# Nanobody variants against the phage XkdN-like protein

Target, the phage XkdN-like protein: MSKLSAFLHPVTTSEEKEVVISNRFQDESGQPVPFKIRALTQEENDAITRQATRRRKEGGQTIEQLDSVDFTRRMVVAATVEPDFSSKELCDGCGVLDPLLVPGKLLLSGEYARLVKEITKLSGFAEQEDEVKN

Starting nanobody, numbered sequentially along the chain: QVQLVESGGGMVQPGGSLRLSCAASGFTVEDYDMSWVRRAPGKGPEWVSYIFDEAVLAIYADSVKGRFTISRDNAKNTLYLQMNSLKPEDTALYYCARIAAPGVSELGYWGQGTQVTVSS

A model of the two together, with the target as the first chain:
Amino acid sequence: MSKLSAFLHPVTTSEEKEVVISNRFQDESGQPVPFKIRALTQEENDAITRQATRRRKEGGQTIEQLDSVDFTRRMVVAATVEPDFSSKELCDGCGVLDPLLVPGKLLLSGEYARLVKEITKLSGFAEQEDEVKN
Amino acid sequence: QVQLVESGGGMVQPGGSLRLSCAASGFTVEDYDMSWVRRAPGKGPEWVSYIFDEAVLAIYADSVKGRFTISRDNAKNTLYLQMNSLKPEDTALYYCARIAAPGVSELGYWGQGTQVTVSS
């Protein structure tokens, strides 16, 4: 029996986190509704980086430039499990067709920054075992 | 006032290593997204690496991925770029830059740069 099976069926620790980003979003009982976020895999981070990187030829050589706004938008949409920024309801409610624009329309600047910070910290925790030890 | 001072450049043979430093003053490095950008002879600026504020998450241009590592030392208020397996194509003037906040695409400040020359 190969021990490789363990890597195909990892014991799942929660790589999701609920966080209250804002008290402005409340359920019917008046309690804040938390956002549910998840850590991104390395493959996802690489794909988002490529999608947000512009390449052009200059002097016969390729130059790479990161659109950090585009990267952040893609990261937020991909890493937020709830609310689902890709839902038709949220897109329609915010008056946009592109899910990447929903978080910026829904959230105040400080709330958006907090959500980004929580996502980047969670993704870093998925790569650093020491910070989950208690 | 915001100031960024790059250092640690030099001449190195292909396959060598260098560590660049960026000493920051006038702000706390941990509070801002930070980036390394380079300008090779005859070319416009090219993004190299980006590190998010208060986080360990960093991303890299494909041309340097696996060879370069961005980091910061908050106690010294300093950003670093560890460059391994250097190639002639890495020859450039290297700048560190401060990004204002998530959702802002403009670089606010950068230094005078430090020259890296990779030649056999």
């Amino acid at each position: 029996m190969s021990k490789l099976s363990a890597f195909l069926h990892p014991v799942t620790t929660s790589e999701e986190k609920e966080v209250v980003i804002s008290n402005r979003f409340q359920d019917e009982s008046g309690q804040p509704v938390p956002f549910k976020i998840r850590a991104l895999t390395q493959e996802e981070n690489d794909a988002i980086t490529r999608q947000a990187t512009r390449r052009r030829k200059e002097g016969g050589q390729t130059i790479e430039q990161l659109d950090s706004v585009d990267f952040t938008r893609r990261m937020v949409v991909a890493a937020t499990v709830e609310p689902d920024f890709s839902s038709k309801e949220l897109c329609d409610g915010c008056g946009v067709l592109d899910p990447l624009l929903v978080p910026g329309k829904l959230l105040l600047s400080g709330e958006y920054a907090r959500l980004v910070k929580e996502i980047t910290k969670l993704s870093g925790f998925a790569e650093q075992e020491d910070e989950v030890k208690n | 006032q915001v100031q960024l001072v790059e250092s640690g450049g030099g001449m190195v043979q292909p396959g060598g290593s260098l560590r660049l430093s960026c000493a920051a003053s006038g702000f706390t490095v941990e509070d801002y997204d930070m980036s390394w950008v380079r300008r090779a002879p005859g070319k416009g600026p090219e993004w190299v690496s980006y590190i998010f504020d208060e986080a360990v998450l960093a991303i890299y241009a494909d041309s340097v991925k696996g060879r370069f590592t961005i980091s910061r030392d908050n106690a010294k208020n300093t950003l670093y770029l560890q460059m391994n397996s250097l190639k002639p194509e890495d020859t450039a003037l290297y700048y560190c830059a401060r990004i204002a906040a998530p959702g802002v695409s403009e670089l606010g400040y950068w230094g005078q740069g430090t020259q890296v020359t990779v030649s056999s």

Every structure described here is computed, and every gain or loss in binding is a prediction rather than a measurement.

## 1. What comes of F to T at position 52 with V to I at position 104?

The binder's F52, in CDR2, rests against target F71 and T120, while V104 in CDR3 grazes target S68 and V69. The variant ranks worse than the start, which remains the incumbent. No reliable pose emerges, but threonine may be too small and polar to replace the ring.

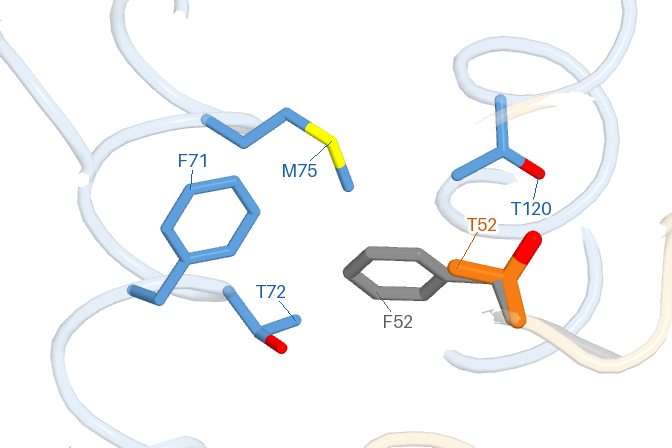
F to T at position 52, overlaid on the incumbent's pose, with the old side chain gray, the new one orange and target F71, T72, M75 and T120 blue. Only one of the repeated predictions is pictured each time, with dashes for its possible hydrogen bonds; some don't hold up in repeat predictions, and the text doesn't count them.

## 2. How does E to D at position 54 fare with V to L at position 104?

Binder E54, in CDR2, forms a salt bridge with target K117, and V104 lies at the interface's edge. Predicted binding is reduced. The variant cannot be placed with confidence, so it is unclear which substitution is responsible.

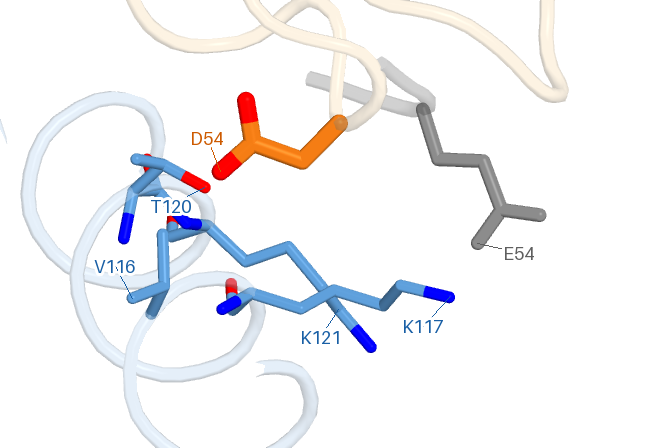
E to D at position 54, overlaid on the incumbent's pose near target K117 and K121.

## 3. What about F to Y at position 52 with S to I at position 105?

Binder F52 meets target F71 and T120, and S105 in CDR3 brushes target S68 and V69. The pair is predicted to be deleterious. There is no dependable pose, though tyrosine's hydroxyl may suit this largely nonpolar patch poorly.

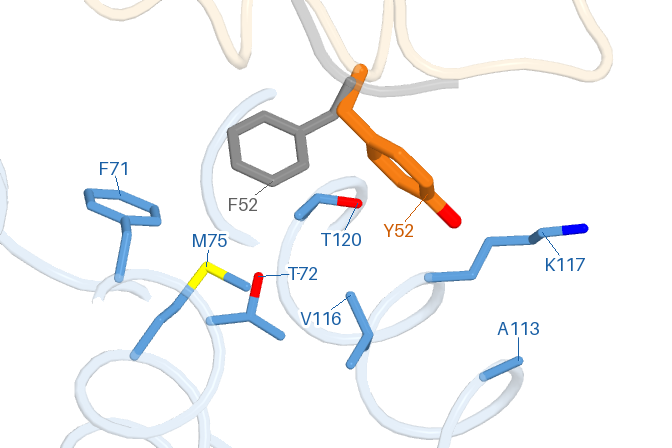
F to Y at position 52, overlaid on the incumbent's pose near target F71, M75 and T120.

## 4. What follows from Y to F at position 50 with S to I at position 105?

Binder Y50, in CDR2, lies against target L66, while S105 skims target S68 and V69. This variant ranks worse. Both substitutions remove a hydroxyl, but without a trustworthy pose the contacts offer no explanation.

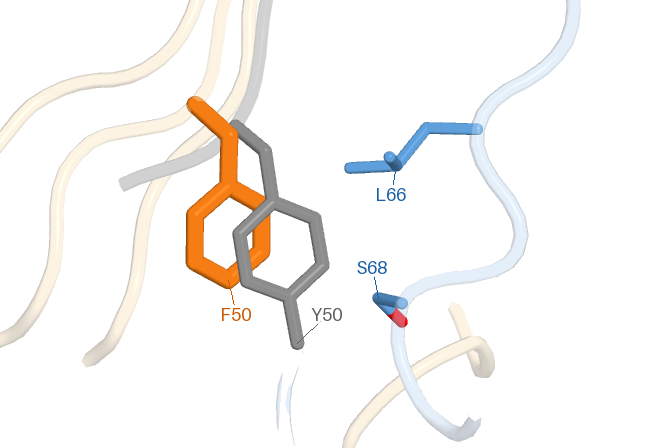
Y to F at position 50, beside target L66 and S68.

## 5. How do F to T at position 52 and E to D at position 54 combine?

The binder's ring contacts target F71 and T120, and its glutamate pairs with target K117. Together the substitutions are predicted to be harmful. The pose is uncertain, and the shorter side chains may fail to reach these partners.

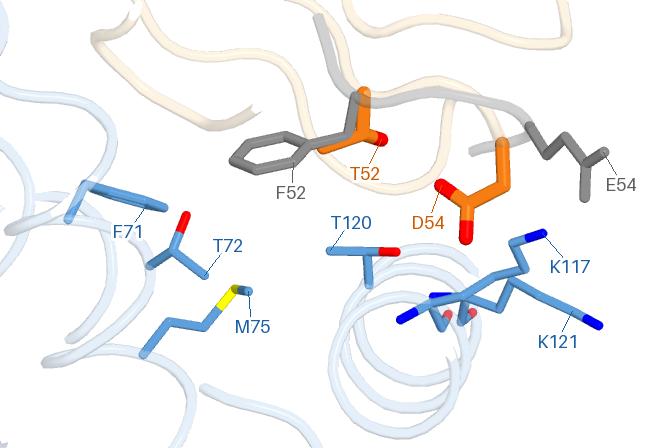
F to T at position 52 and E to D at position 54, overlaid on the incumbent's pose near target F71, K117 and T120.

## 6. What happens with F to L at position 52 and I to L at position 59?

Binder F52 and I59, both in CDR2, share target F71, and I59 also touches target L66. Predicted binding is reduced, with no convincing pose. Since leucine is also nonpolar, shape probably matters at one or both positions.

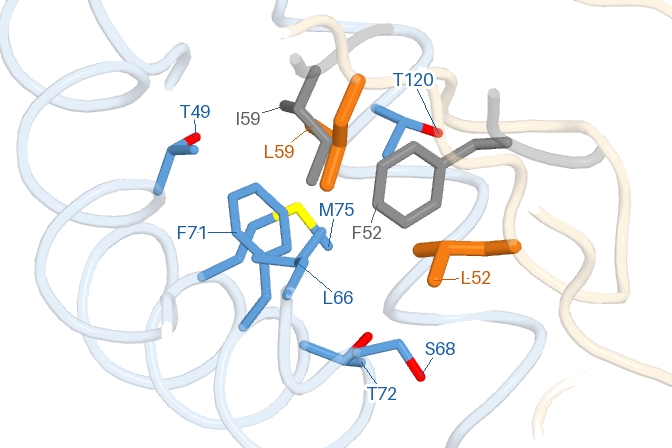
F to L at position 52 and I to L at position 59, near target L66, F71 and T120.

## 7. Does D to E at position 53 with S to T at position 105 matter?

Binder D53 only just reaches target K117, and S105 has slight contact with target S68 and V69. The variant ranks worse, leaving the start as incumbent. Its placement is unreliable, and such light contacts do not explain the loss.

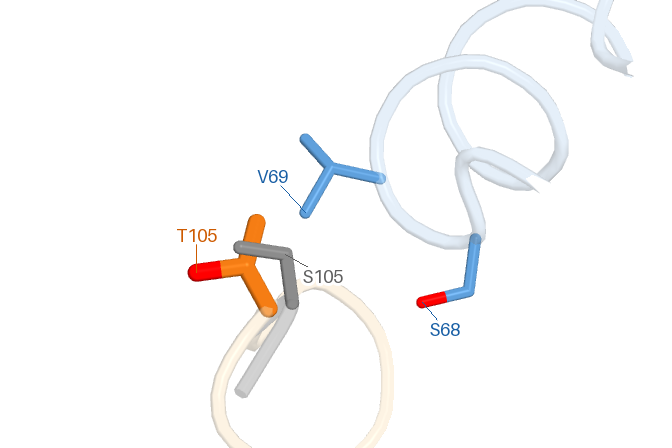
S to T at position 105, beside target S68 and V69.

## 8. What about V to N at position 56 with L to F at position 57?

In the binder's CDR2, V56 sits against target G124 and Q128, and L57 against target T120. Predicted binding is improved, and both substitutions enter the incumbent.

F57 spreads across target N45, F71, M75, T120, S123 and G124, whereas N56 merely grazes target G124. The ring's broader coverage of a partly hydrophobic surface is a plausible reason, although neither substitution is tested alone.

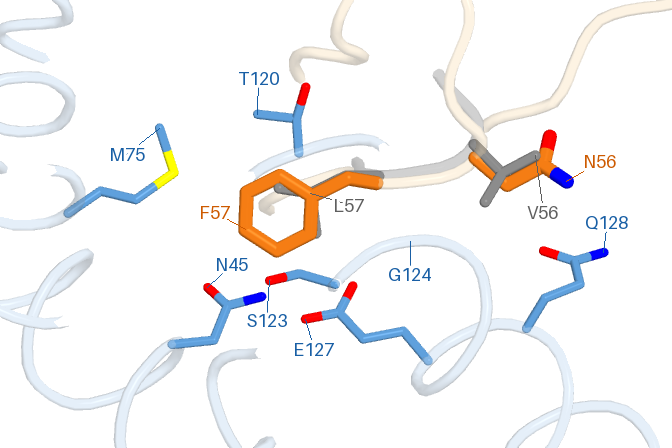
V to N at position 56 and L to F at position 57, near target N45, M75, T120 and G124.

## 9. What does F to Y at position 52 do alone?

The incumbent's F52 still lies against target F71 and T120. The substitution is predicted to be strongly deleterious and is not kept. No credible pose results. Only a hydroxyl is added, which suggests the site lacks either room or a hydrogen-bond partner for it.

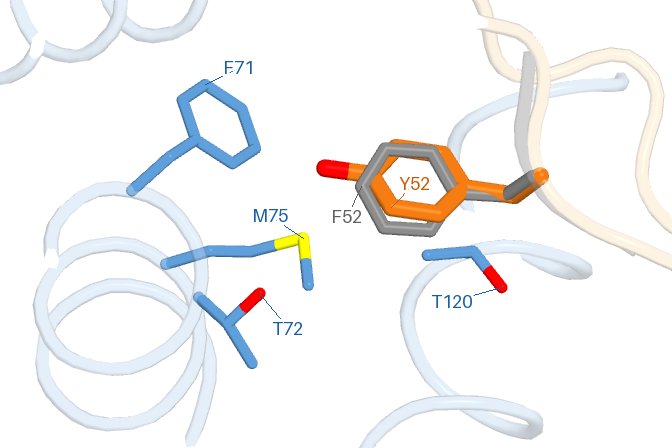
F to Y at position 52, overlaid on the incumbent's pose near target F71, T72, M75 and T120.

## 10. How does E to Y at position 54 fare?

Binder E54 now makes salt bridges with target K117 and K121. The substitution is predicted to be beneficial and joins the incumbent.

Y54 settles against target V116, and the pose shifts. In the binder's framework, R39 gains a hydrogen bond to target Q61 as K43 stops packing there. Binder P45 meets target I63 and trades its backbone hydrogen bond from target Q65 to E64, while binder F52 leaves target T120. Aromatic packing on this helix seems to outweigh the salt bridges, though the repositioning may contribute.

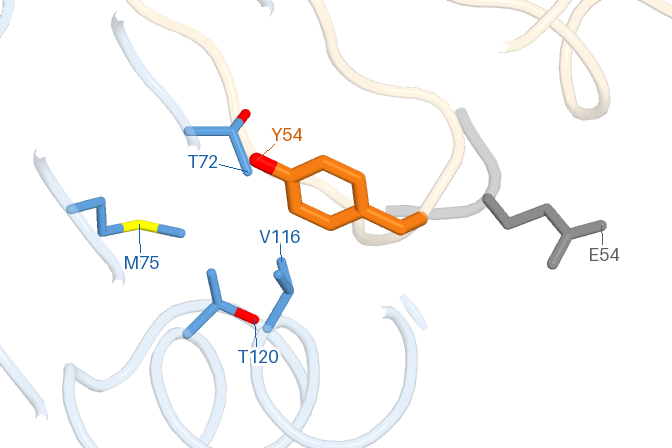
E to Y at position 54, with the old binder overlaid on the new pose near target T72, M75, V116 and T120.

## 11. What comes of N to Y at position 56 with I to K at position 59?

Binder N56 brushes target F125, A126 and Q128, while I59 nestles against target L66 and F71. The variant ranks far worse, and the incumbent stays. Its pose is unresolved. A charge on that hydrophobic patch is probably costly, but the bulky tyrosine could also interfere.

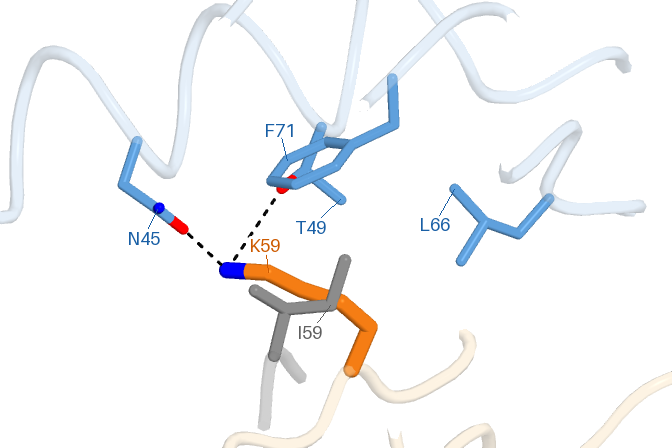
I to K at position 59, near target N45, T49, L66 and F71.

## 12. What happens with Y to H at position 50 and G to Y at position 103?

Binder Y50 contacts target L66 and S68, hydrogen-bonding to the latter, and G103 in CDR3 skims target V69. The pair is predicted to be helpful and is carried forward.

H50 keeps both neighbours without the hydrogen bond, Y103 still hardly meets target V69, and binder Y54 gains target T120. The smaller histidine may let CDR2 settle closer, though its effect is not isolated.

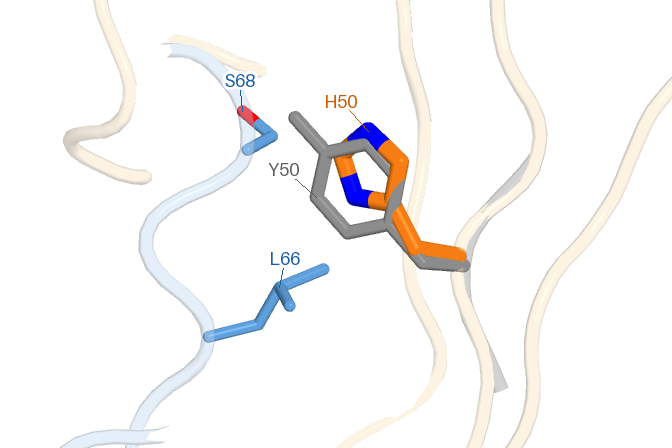
Y to H at position 50, beside target L66 and S68.

## 13. How do H to Y at position 50 and A to G at position 55 combine?

Binder H50 rests on target L66 and S68, and A55 in CDR2 lightly touches target T120 and A126. Predicted binding is greatly reduced, so neither substitution is kept.

Y50 has the same neighbours, but G55 makes no steady contact and the pose shifts. Among other changes, binder P45 returns its backbone hydrogen bond from target E64 to Q65, and binder F52 and Y54 lose target S68 and T120, respectively. The larger ring, a more flexible loop or both may be responsible.

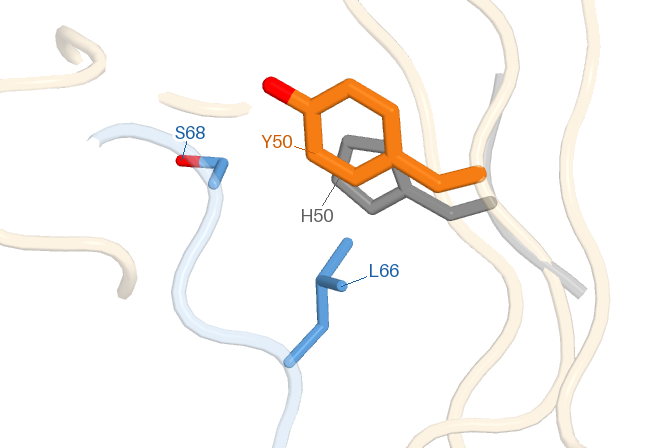
H to Y at position 50, beside target L66 and S68.

## 14. What follows from Y to E at position 54 with A to V at position 55?

Binder Y54 covers target V116 and T120, while A55 grazes target T120 and A126. The pair is predicted to be very harmful, and the incumbent stands. No dependable pose is found. Lost aromatic packing would agree with variant 10, although valine may also crowd the loop.

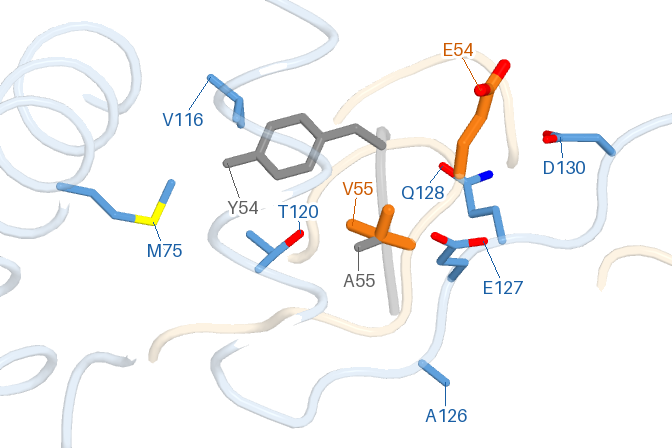
Y to E at position 54 and A to V at position 55, overlaid on the incumbent's pose near target V116, T120 and A126.

## 15. What about N to V at position 56 with Y to G at position 103?

Binder N56 now lies against target A126, and Y103 brushes target V69. The variant ranks better and becomes the incumbent, restoring both starting residues.

V56 keeps the contact with target A126 and adds a backbone-to-backbone hydrogen bond to it, while G103 remains marginal. Valine's preference for an extended backbone may support that bond, but the two effects cannot be separated.

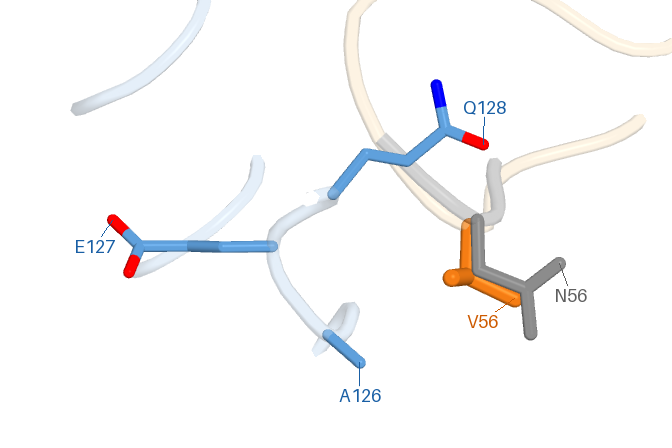
N to V at position 56, near target A126, E127 and Q128.

## Which design ranks best, and what does this target want?

Variant 15 ranks best, far above the start, and its modelled interface is confident. It carries Y to H at position 50, E to Y at position 54 and L to F at position 57.

Its sequence: QVQLVESGGGMVQPGGSLRLSCAASGFTVEDYDMSWVRRAPGKGPEWVSHIFDYAVFAIYADSVKGRFTISRDNAKNTLYLQMNSLKPEDTALYYCARIAAPGVSELGYWGQGTQVTVSS

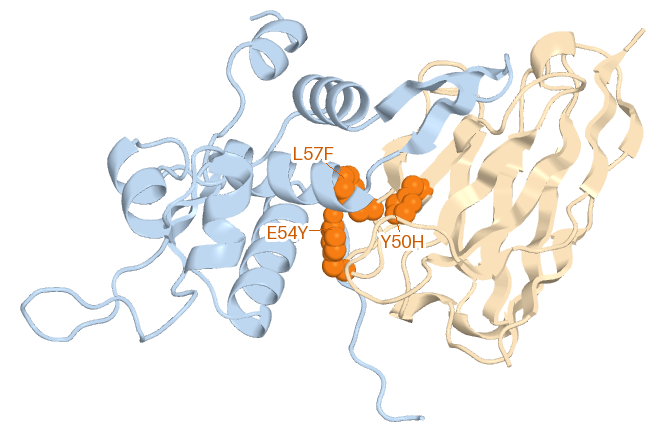
The final complex, with the target pale blue, the binder pale orange and side chains that differ from the start as orange spheres.

The predictions favor an aromatic, largely nonpolar CDR2. The clearest evidence supports phenylalanine at position 52, against target S68 and F71, and tyrosine at 54, which in the final model covers target M75, V116 and T120 and hydrogen-bonds to T72. Paired substitutions point less firmly to histidine at 50 by target L66, valine at 56 by target A126, and phenylalanine at 57 and isoleucine at 59 around target F71.

The binder's framework, never varied here, also carries the modelled interface. P45 and W47 pair with the backbone of target E64, while D62 and K65 form salt bridges with target R50 and D46, respectively.

The predictions disfavor tyrosine at binder position 52 and prefer a ring to an acid at 54, despite the target's nearby lysines. On paired evidence only, they also argue against smaller side chains at 52, glycine or valine at 55, leucine or lysine at 59, and larger side chains at 104 and 105.